User: The target is a PIN domain-containing protein from Spirochaetaceae.

Target sequence: MKHNQQLEQMWLLSIGCYVPDGTVRGAVEVKNYDAKRKKNSYISGINFWEIALKYSLGTLEFNGLNPEQISEVSMEAGYHVAELDYKVFASYYKLPKKENHKDPFDRMLIWQAIQNDYTLITKDEKIEQYVPDGLKVIVGT

Starting minibinder: NKSPREIELEQKETKLSSLLVLLTALNRIRDKSNGAKRRETERKIEIVQEDIKETRAIIAELKQ

This is the structural model for those sequences.
């Protein structure tokens, strides 16, 4: 049962977890990826910015932790930072619009993943509609 | 044109996603820690796990 909780946790890392080479598929494959390949996961600066913004607006809070402490825990845990290149930001306009998915944080994460060939891990099945645009995604159940 | 209920649901789902990232990070720290550092990390894990439980309950009510 702990494997299922860990896999659920990885699937729920949709706001900032990338898999570097895109070889992992599905919940079972994600578990095997972590155990067998020991690949590191990435968190985007976009994730920390979203957390910090929502915290400052009062719409996101954590028991006893602020966004800076969350970022420090993440780095101590061994996550790598997916670098933010100005060319990725400036080219964001090329990502096709979707009628049923408009969240600018998610769309910027998707674009970063496409441009850097990362695999995005998410629970949001609507993100799969970006696969034709070049996105590699693992969707949790 | 999102309703207040839909907005709250999105906020709680964002919080849950962030808490799960944090829990994963804390578990990694715990697994490579010993002594006092490990015990402190385990206390943080308990706090985060309770926050997750509460957040999941709120999400479940919002989806009914």
């Amino acid at each position: 049962m702990k494997h299922n909780q860990q896999l659920e946790q990885m699937w729920l890392l949709s706001i900032g977890c990338y898999v570097p080479d895109g070889t992992v598929r599905g919940a079972v494959e994600v578990k095997n990826y972590d155990a067998k390949r020991k690949k590191n996961s990435y968190i985007s600066g976009i994730n920390f910015w979203e957390i910090a913004l929502k915290y400052s607006l009062g719409t996101l809070e954590f028991n006893g932790l602020n966004p800076e402490q969350i970022s420090e825990v993440s780095m101590e845990a061994g996550y790598h930072v997916a670098e933010l290149d100005y060319k990725v930001f400036a080219s964001y306009y090329k990502l096709p619009k979707k009628e049923n998915h408009k969240d600018p944080f998610d769309r910027m994460l998707i674009w970063q993943a496409i441009q850097n060939d990362y695999t995005l891990i998410t629970k949001d099945e609507k993100i799969e509609q970006y696969v034709p645009d070049g996105l590699k995604v693992i969707v949790g159940t | 044109n999102k309703s207040p209920r839909e907005i709250e649901l999105e906020q709680k789902e964002t919080k849950l996603s962030s808490l799960l990232v944090l829990l994963t990070a804390l578990n990694r720290i715990r697994d490579k820690s010993n002594g006092a550092k490990r015990r402190e990390t385990e206390r943080k894990i308990e706090i985060v796990q309770e926050d997750i439980k509460e957040t999941r309950a709120i999400i479940a009510e919002l989806k009914q």

Expert: All structures and outcomes here are computed predictions about the binding interface, not measurements.

User: The first design makes K15I, T24I and I29L in the binder's first helix. K15 touches target L60 and hydrogen-bonds to the backbone of target E61, T24 grazes target Y79, and I29 rests on target E76 and A77. What happens?

Expert: It comes out behind the start in the prediction, with no reliable binding pose. Isoleucine cannot make lysine's side-chain hydrogen bond, which may matter, but the changes are not tested separately.

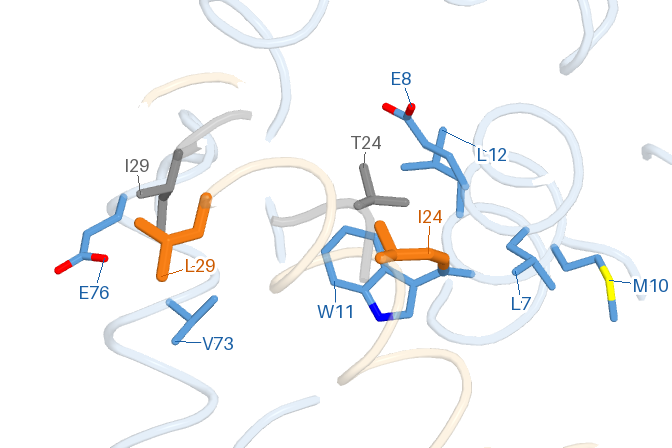
T24I and I29L near target W11, V73 and E76, with old side chains gray, new ones orange and target residues blue. Throughout, dashed lines are the polar contacts of just the one model drawn; only those that persist from model to model count as bonds in the text.

User: What about S18I? This first-helix serine lies against target F62.

Expert: The design comes out far ahead in the prediction and becomes the parent sequence, on which further changes are made. Isoleucine reaches target I15, I51, L60 and F62, probably filling a hydrophobic pocket too large for serine. The binder shifts, and its R28 forms a salt bridge with target D34.

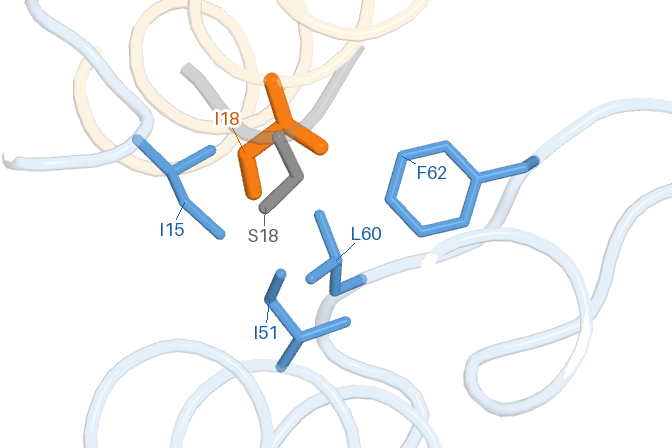
S18I with target I15, I51, L60 and F62.

User: Next are L19V, K32L and D51E. L19 touches target F62, while K32 and the second helix's D51 hydrogen-bond to the backbones of target E76 and N63, respectively.

Expert: These come out behind the parent sequence. Binder V19 and E51 preserve the old contacts, but L32 has no stable partner, and the bridge to target D34 disappears. The lost polar contacts may be the cost.

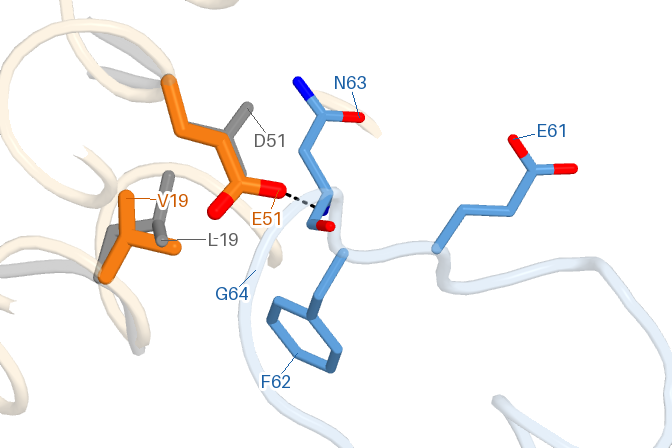
D51E and L19V with target E61, F62 and N63.

User: And V21M with D51V? Binder V21 has no lasting contact in the parent sequence, and D51 bonds to target N63.

Expert: The prediction puts this far behind. Methionine only brushes target Y18, I51 and I70, and valine touches target N63 without the hydrogen bond. Binder K15 also loses its backbone bond as the pose moves, suggesting that polar anchors are traded for little packing.

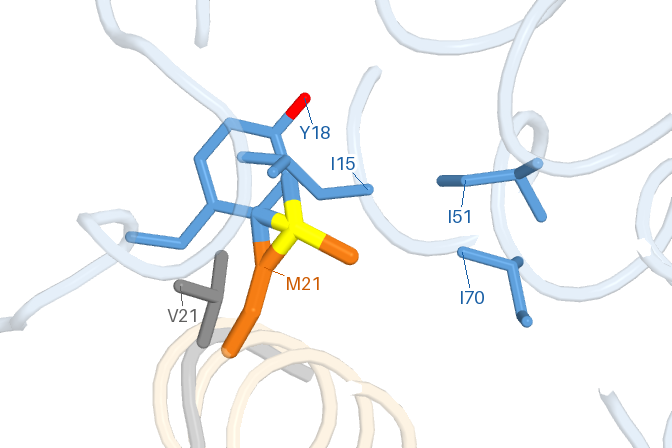
V21M with target I15, Y18, I51 and I70.

User: How does I18G fare, where isoleucine sits among target I15, I51, L60 and F62?

Expert: It falls far behind. Glycine hardly reaches target F62, and the binder shifts. Removing the side chain presumably empties the pocket, and glycine also tends to destabilize helices.

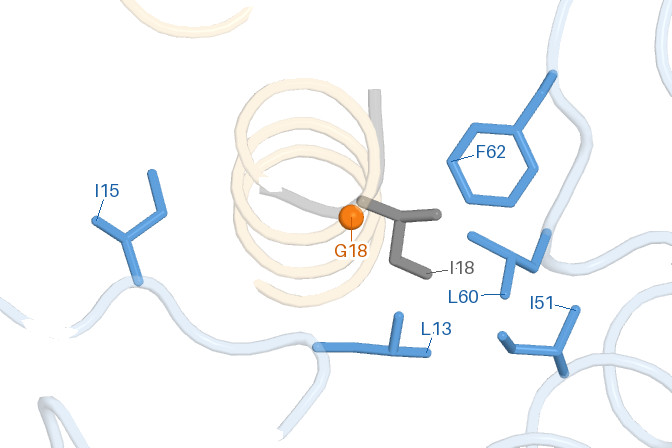
I18G with target I15, I51, L60 and F62.

User: What do T14F and T24H do? In the first helix, T14 has no consistent partner and T24 just grazes target Y79.

Expert: Together they come out ahead, making a new parent sequence. Phenylalanine lies against target E50, K54 and L60, while histidine still only skims target Y79. The ring covering leucine and the charged residues' carbon stems is a plausible gain, though neither change is isolated. Binder R28 loses target D34 and Y79 in the shifted pose.

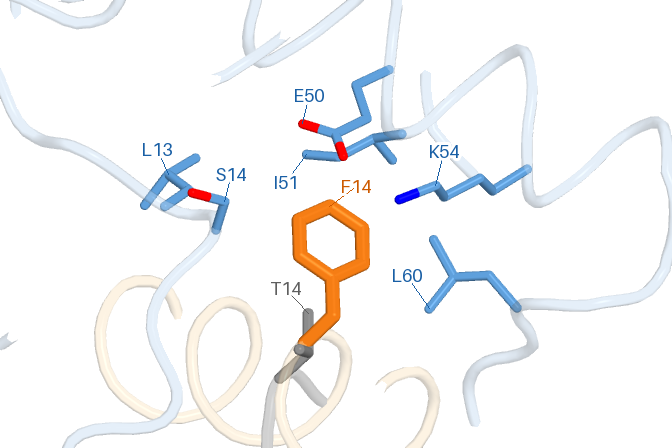
T14F with target E50, K54 and L60.

User: Now take F14L, V21E and L22F. F14 covers target E50, K54 and L60, V21 currently touches target W11, and L22 meets target V73.

Expert: This design comes out far behind. Binder L14 retains only target K54, E21 meets target M10 and L13 and hydrogen-bonds to Y79, and F22 reaches target L65, I70 and V73. Burying a charge among greasy residues may outweigh the added contacts, though any of the changes could contribute.

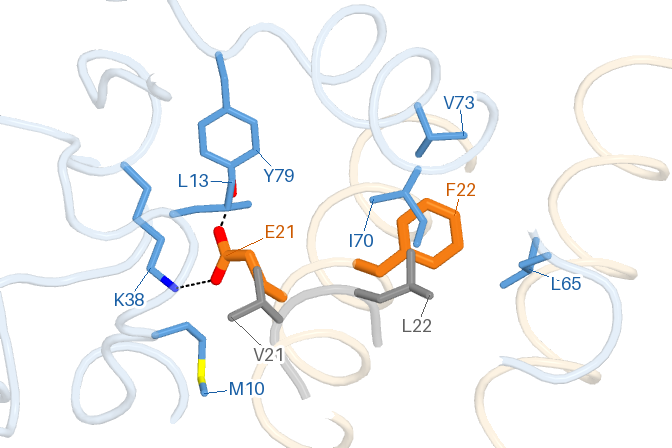
V21E and L22F with target M10, L13, L65, I70, V73 and Y79.

User: What of L16V and I29T? L16 makes no regular target contact, and I29 sits against target V73, E76 and A77.

Expert: The pair lands far behind in the prediction. Valine is likewise out of contact, and threonine only brushes target E76 and A77. A smaller, polar side chain probably covers this target helix poorly, although valine could also weaken the binder's own helix.

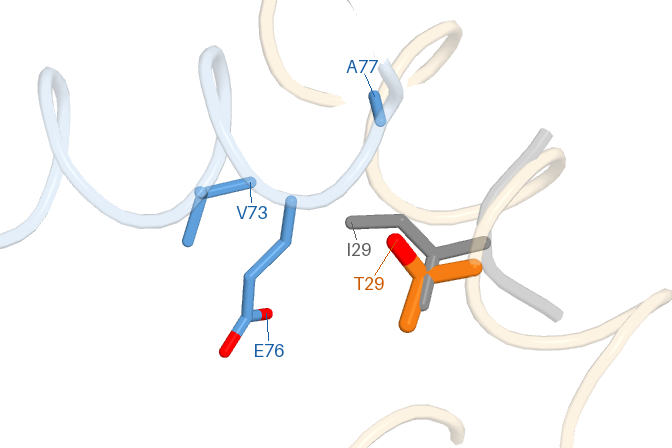
I29T with target V73, E76 and A77.

User: Consider I18Y, V48Y and E54G. I18 touches target I51, L60 and F62. On the second helix, V48 skims target L65 and E54 hydrogen-bonds to target N63.

Expert: They come out far behind. Binder Y18 trades target L60 for I70, and Y48 lies along target F62, N63 and L65, bonding to the F62 backbone. Binder positions 51 and 54 both lose target N63. The bulky rings may push the binder out of register, and glycine may loosen the helix.

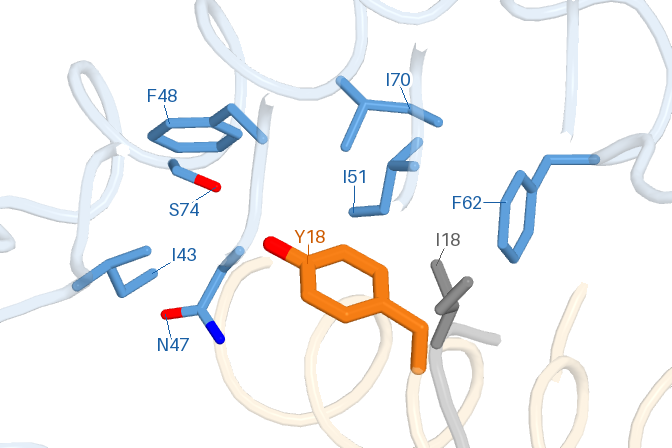
I18Y with target I51, F62 and I70.

User: What happens with L19N, E54R and R56K? L19 touches target F62, E54 bonds to target N63, and R56 has no stable partner.

Expert: The prediction again places the design far behind. Asparagine still meets target F62, arginine barely reaches target N63, and lysine stays unengaged. Binder D51 loses its backbone bond and nears the like-charged target E61. Disruption around target N63 is a likely contributor.

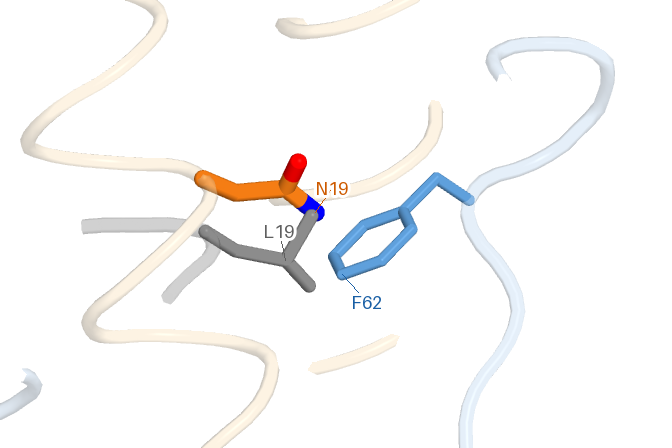
L19N with target F62.

User: And K37E alone? This second-helix lysine forms a salt bridge with target E76.

Expert: It comes out behind. Glutamate puts a negative charge beside target E76, so repulsion probably replaces attraction.

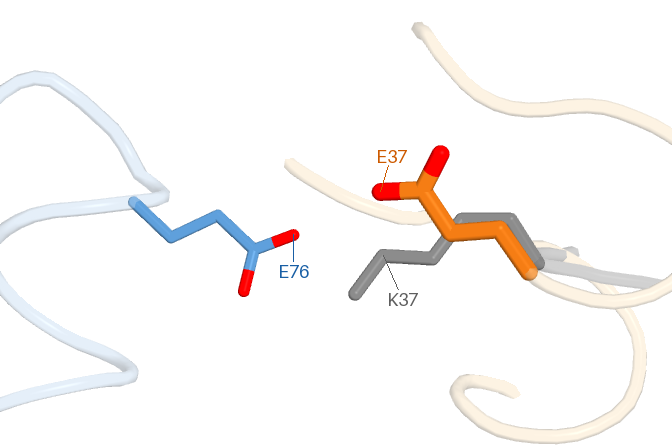
K37E with target E76.

User: How about A25R with R56T? A25 lightly touches target V73, A77 and Y79, while R56 has no steady partner.

Expert: That design finishes far behind, without a trustworthy pose. There are no new contacts to interpret, but arginine may be too large for the space alanine occupies.

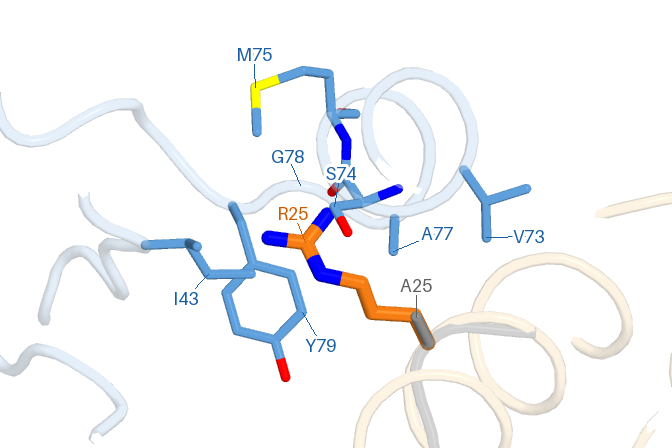
A25R laid onto the parent sequence's pose, with target V73, A77 and Y79.

User: Next come V21F, R28I and I47T. V21 touches target W11, R28 grazes target A77 and Y79, and the second helix's I47 rests on target N63.

Expert: This combination comes out ahead in the prediction and becomes the parent sequence. Phenylalanine nestles among target G16, Y18, I43, S74 and Y79, isoleucine settles on target A77, and threonine keeps target N63. With the pose shifted, binder F14 and I18 reach target I15, and binder L22 reaches target I70. Broader hydrophobic packing is the likely benefit, but no change can be credited alone.

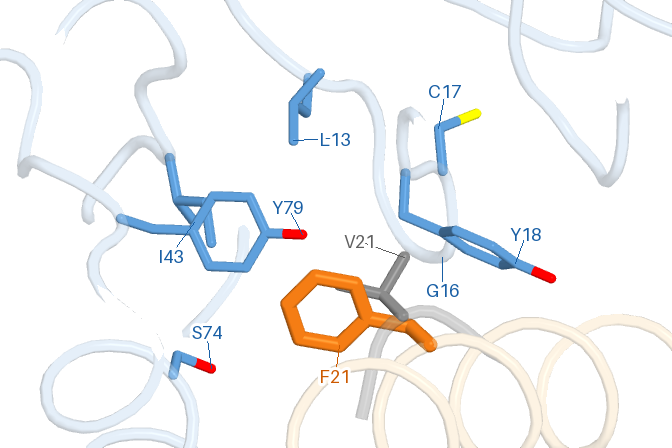
V21F with target G16, Y18, I43, S74 and Y79.

User: What does D51R do, given that the aspartate bonds to the backbone of target N63?

Expert: It comes out behind. Arginine touches target N63 without that bond, binder E54 loses its own bond there, and binder I18 and L22 lose some packing. The short aspartate seems to suit the spacing to this loop.

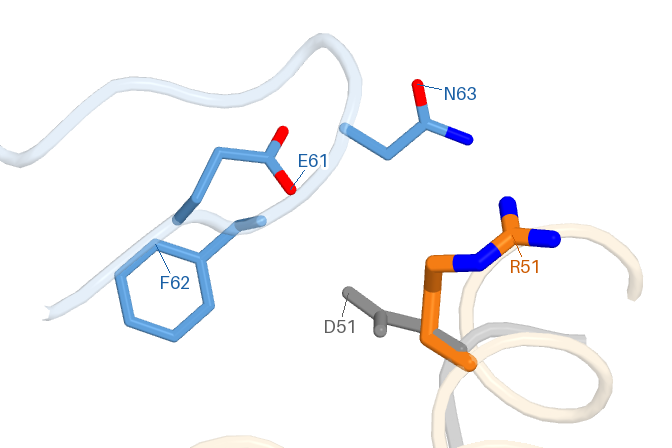
D51R with target E61, F62 and N63.

User: And H24F with D51H? H24 now lies against target Y18, and D51 bonds to target N63.

Expert: These end up far behind. Phenylalanine leaves target Y18 and only skims Y79, while the new histidine bonds to the backbone of target F62 instead of N63. Either change could be responsible, and the replacement bond apparently does not compensate.

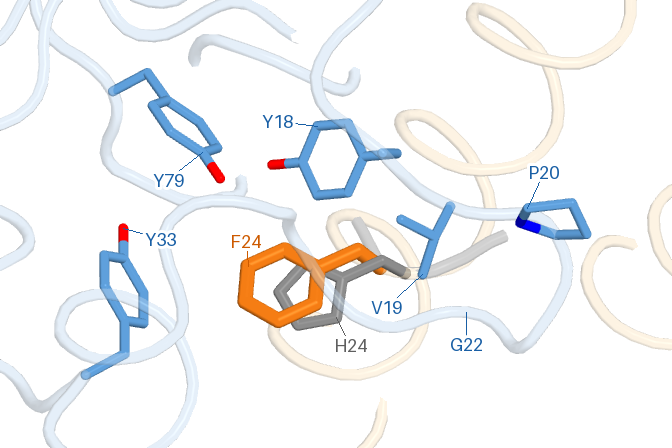
H24F with target Y18 and Y79.

User: What about F14M? The ring covers target I15, E50, K54 and L60.

Expert: It comes out level with the parent sequence, which is kept. Methionine retains only target K54, so the contacts do not explain the tie, but a ring appears unnecessary here.

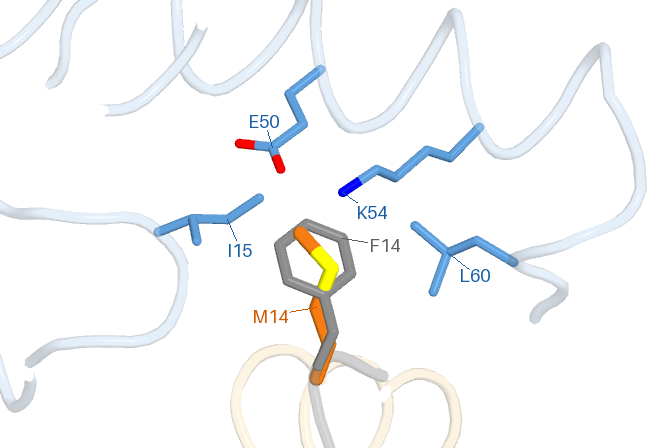
F14M with target I15, E50, K54 and L60.

User: How does L19I compare, where leucine touches target F62?

Expert: The prediction is about even, so the change is not adopted. Isoleucine keeps that contact, probably because it offers similar hydrophobic bulk, although binder K15 slips off target F62.

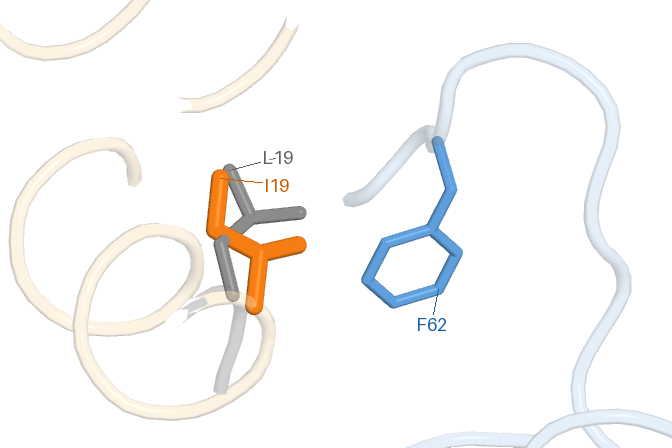
L19I with target F62.

User: And L20S, where the first-helix leucine barely reaches target Y18?

Expert: It comes out neither ahead nor behind, and the parent sequence stands. Serine grazes the same residue, suggesting that this peripheral position contributes little.

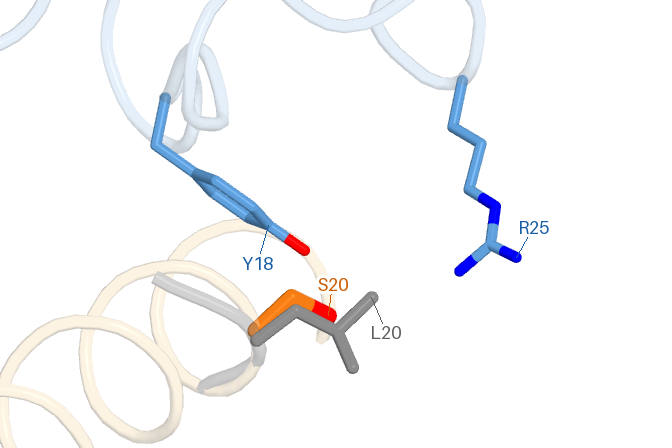
L20S with target Y18 and R25.

User: What does K37R do to the lysine's salt bridge with target E76?

Expert: The design comes out about the same and is not carried forward. Arginine keeps the bridge, so positive charge seems to matter more than shape.

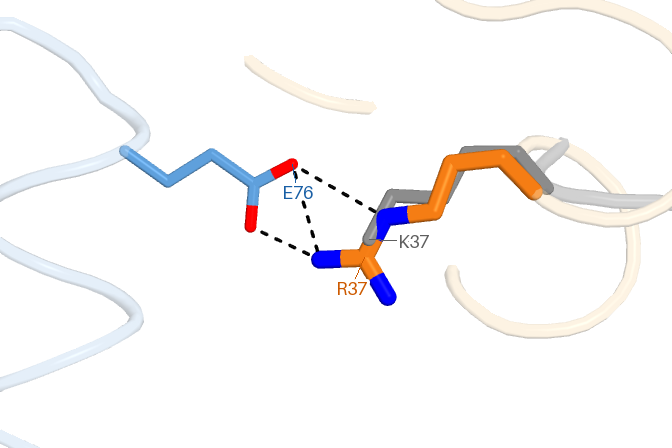
K37R with target E76.

User: Which design is best overall?

Expert: The one carrying T14F, S18I, V21F, T24H, R28I and I47T. It comes out far ahead of the start, with a confidently predicted interface.

Final sequence: NKSPREIELEQKEFKLSILLFLLHALNIIRDKSNGAKRRETERKIETVQEDIKETRAIIAELKQ

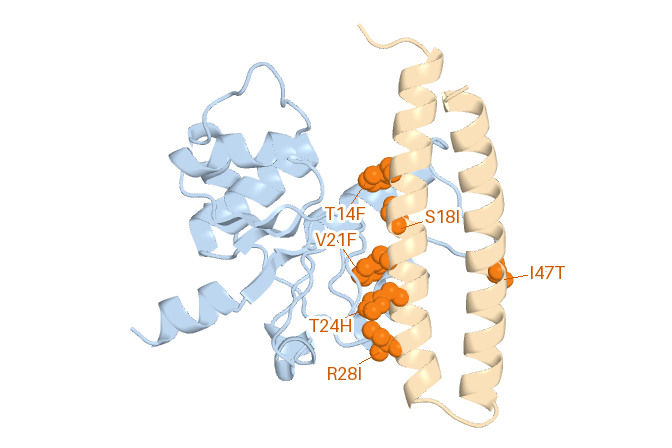
The final complex, with the target pale blue, the binder pale orange and side chains that differ from the start as orange spheres.

User: What does this target want from a binder?

Expert: The predictions favor a hydrophobic face on the first helix. The clearest case is isoleucine at binder position 18, in the pocket of target I15, I51, L60 and F62. Nearby, binder position 14 accepts phenylalanine or methionine, and 19 accepts leucine or isoleucine. Binder F21 near target Y18 and Y79, and L22, I28 and I29 along the target helix from I70 to A77, extend this face, though their support comes from combined changes.

Around it, the predictions favor polar anchors: aspartate at binder position 51 for the backbone of target N63, and lysine or arginine at 37 for target E76. Binder K15, K32 and E54 also make hydrogen bonds that seem worth preserving.

They disfavor glycine at binder position 18, negative charge at 37 and arginine at 51. With less certainty, they also argue against tyrosine at 18, charge at 21, bulk at 25 and a small polar side chain at 29.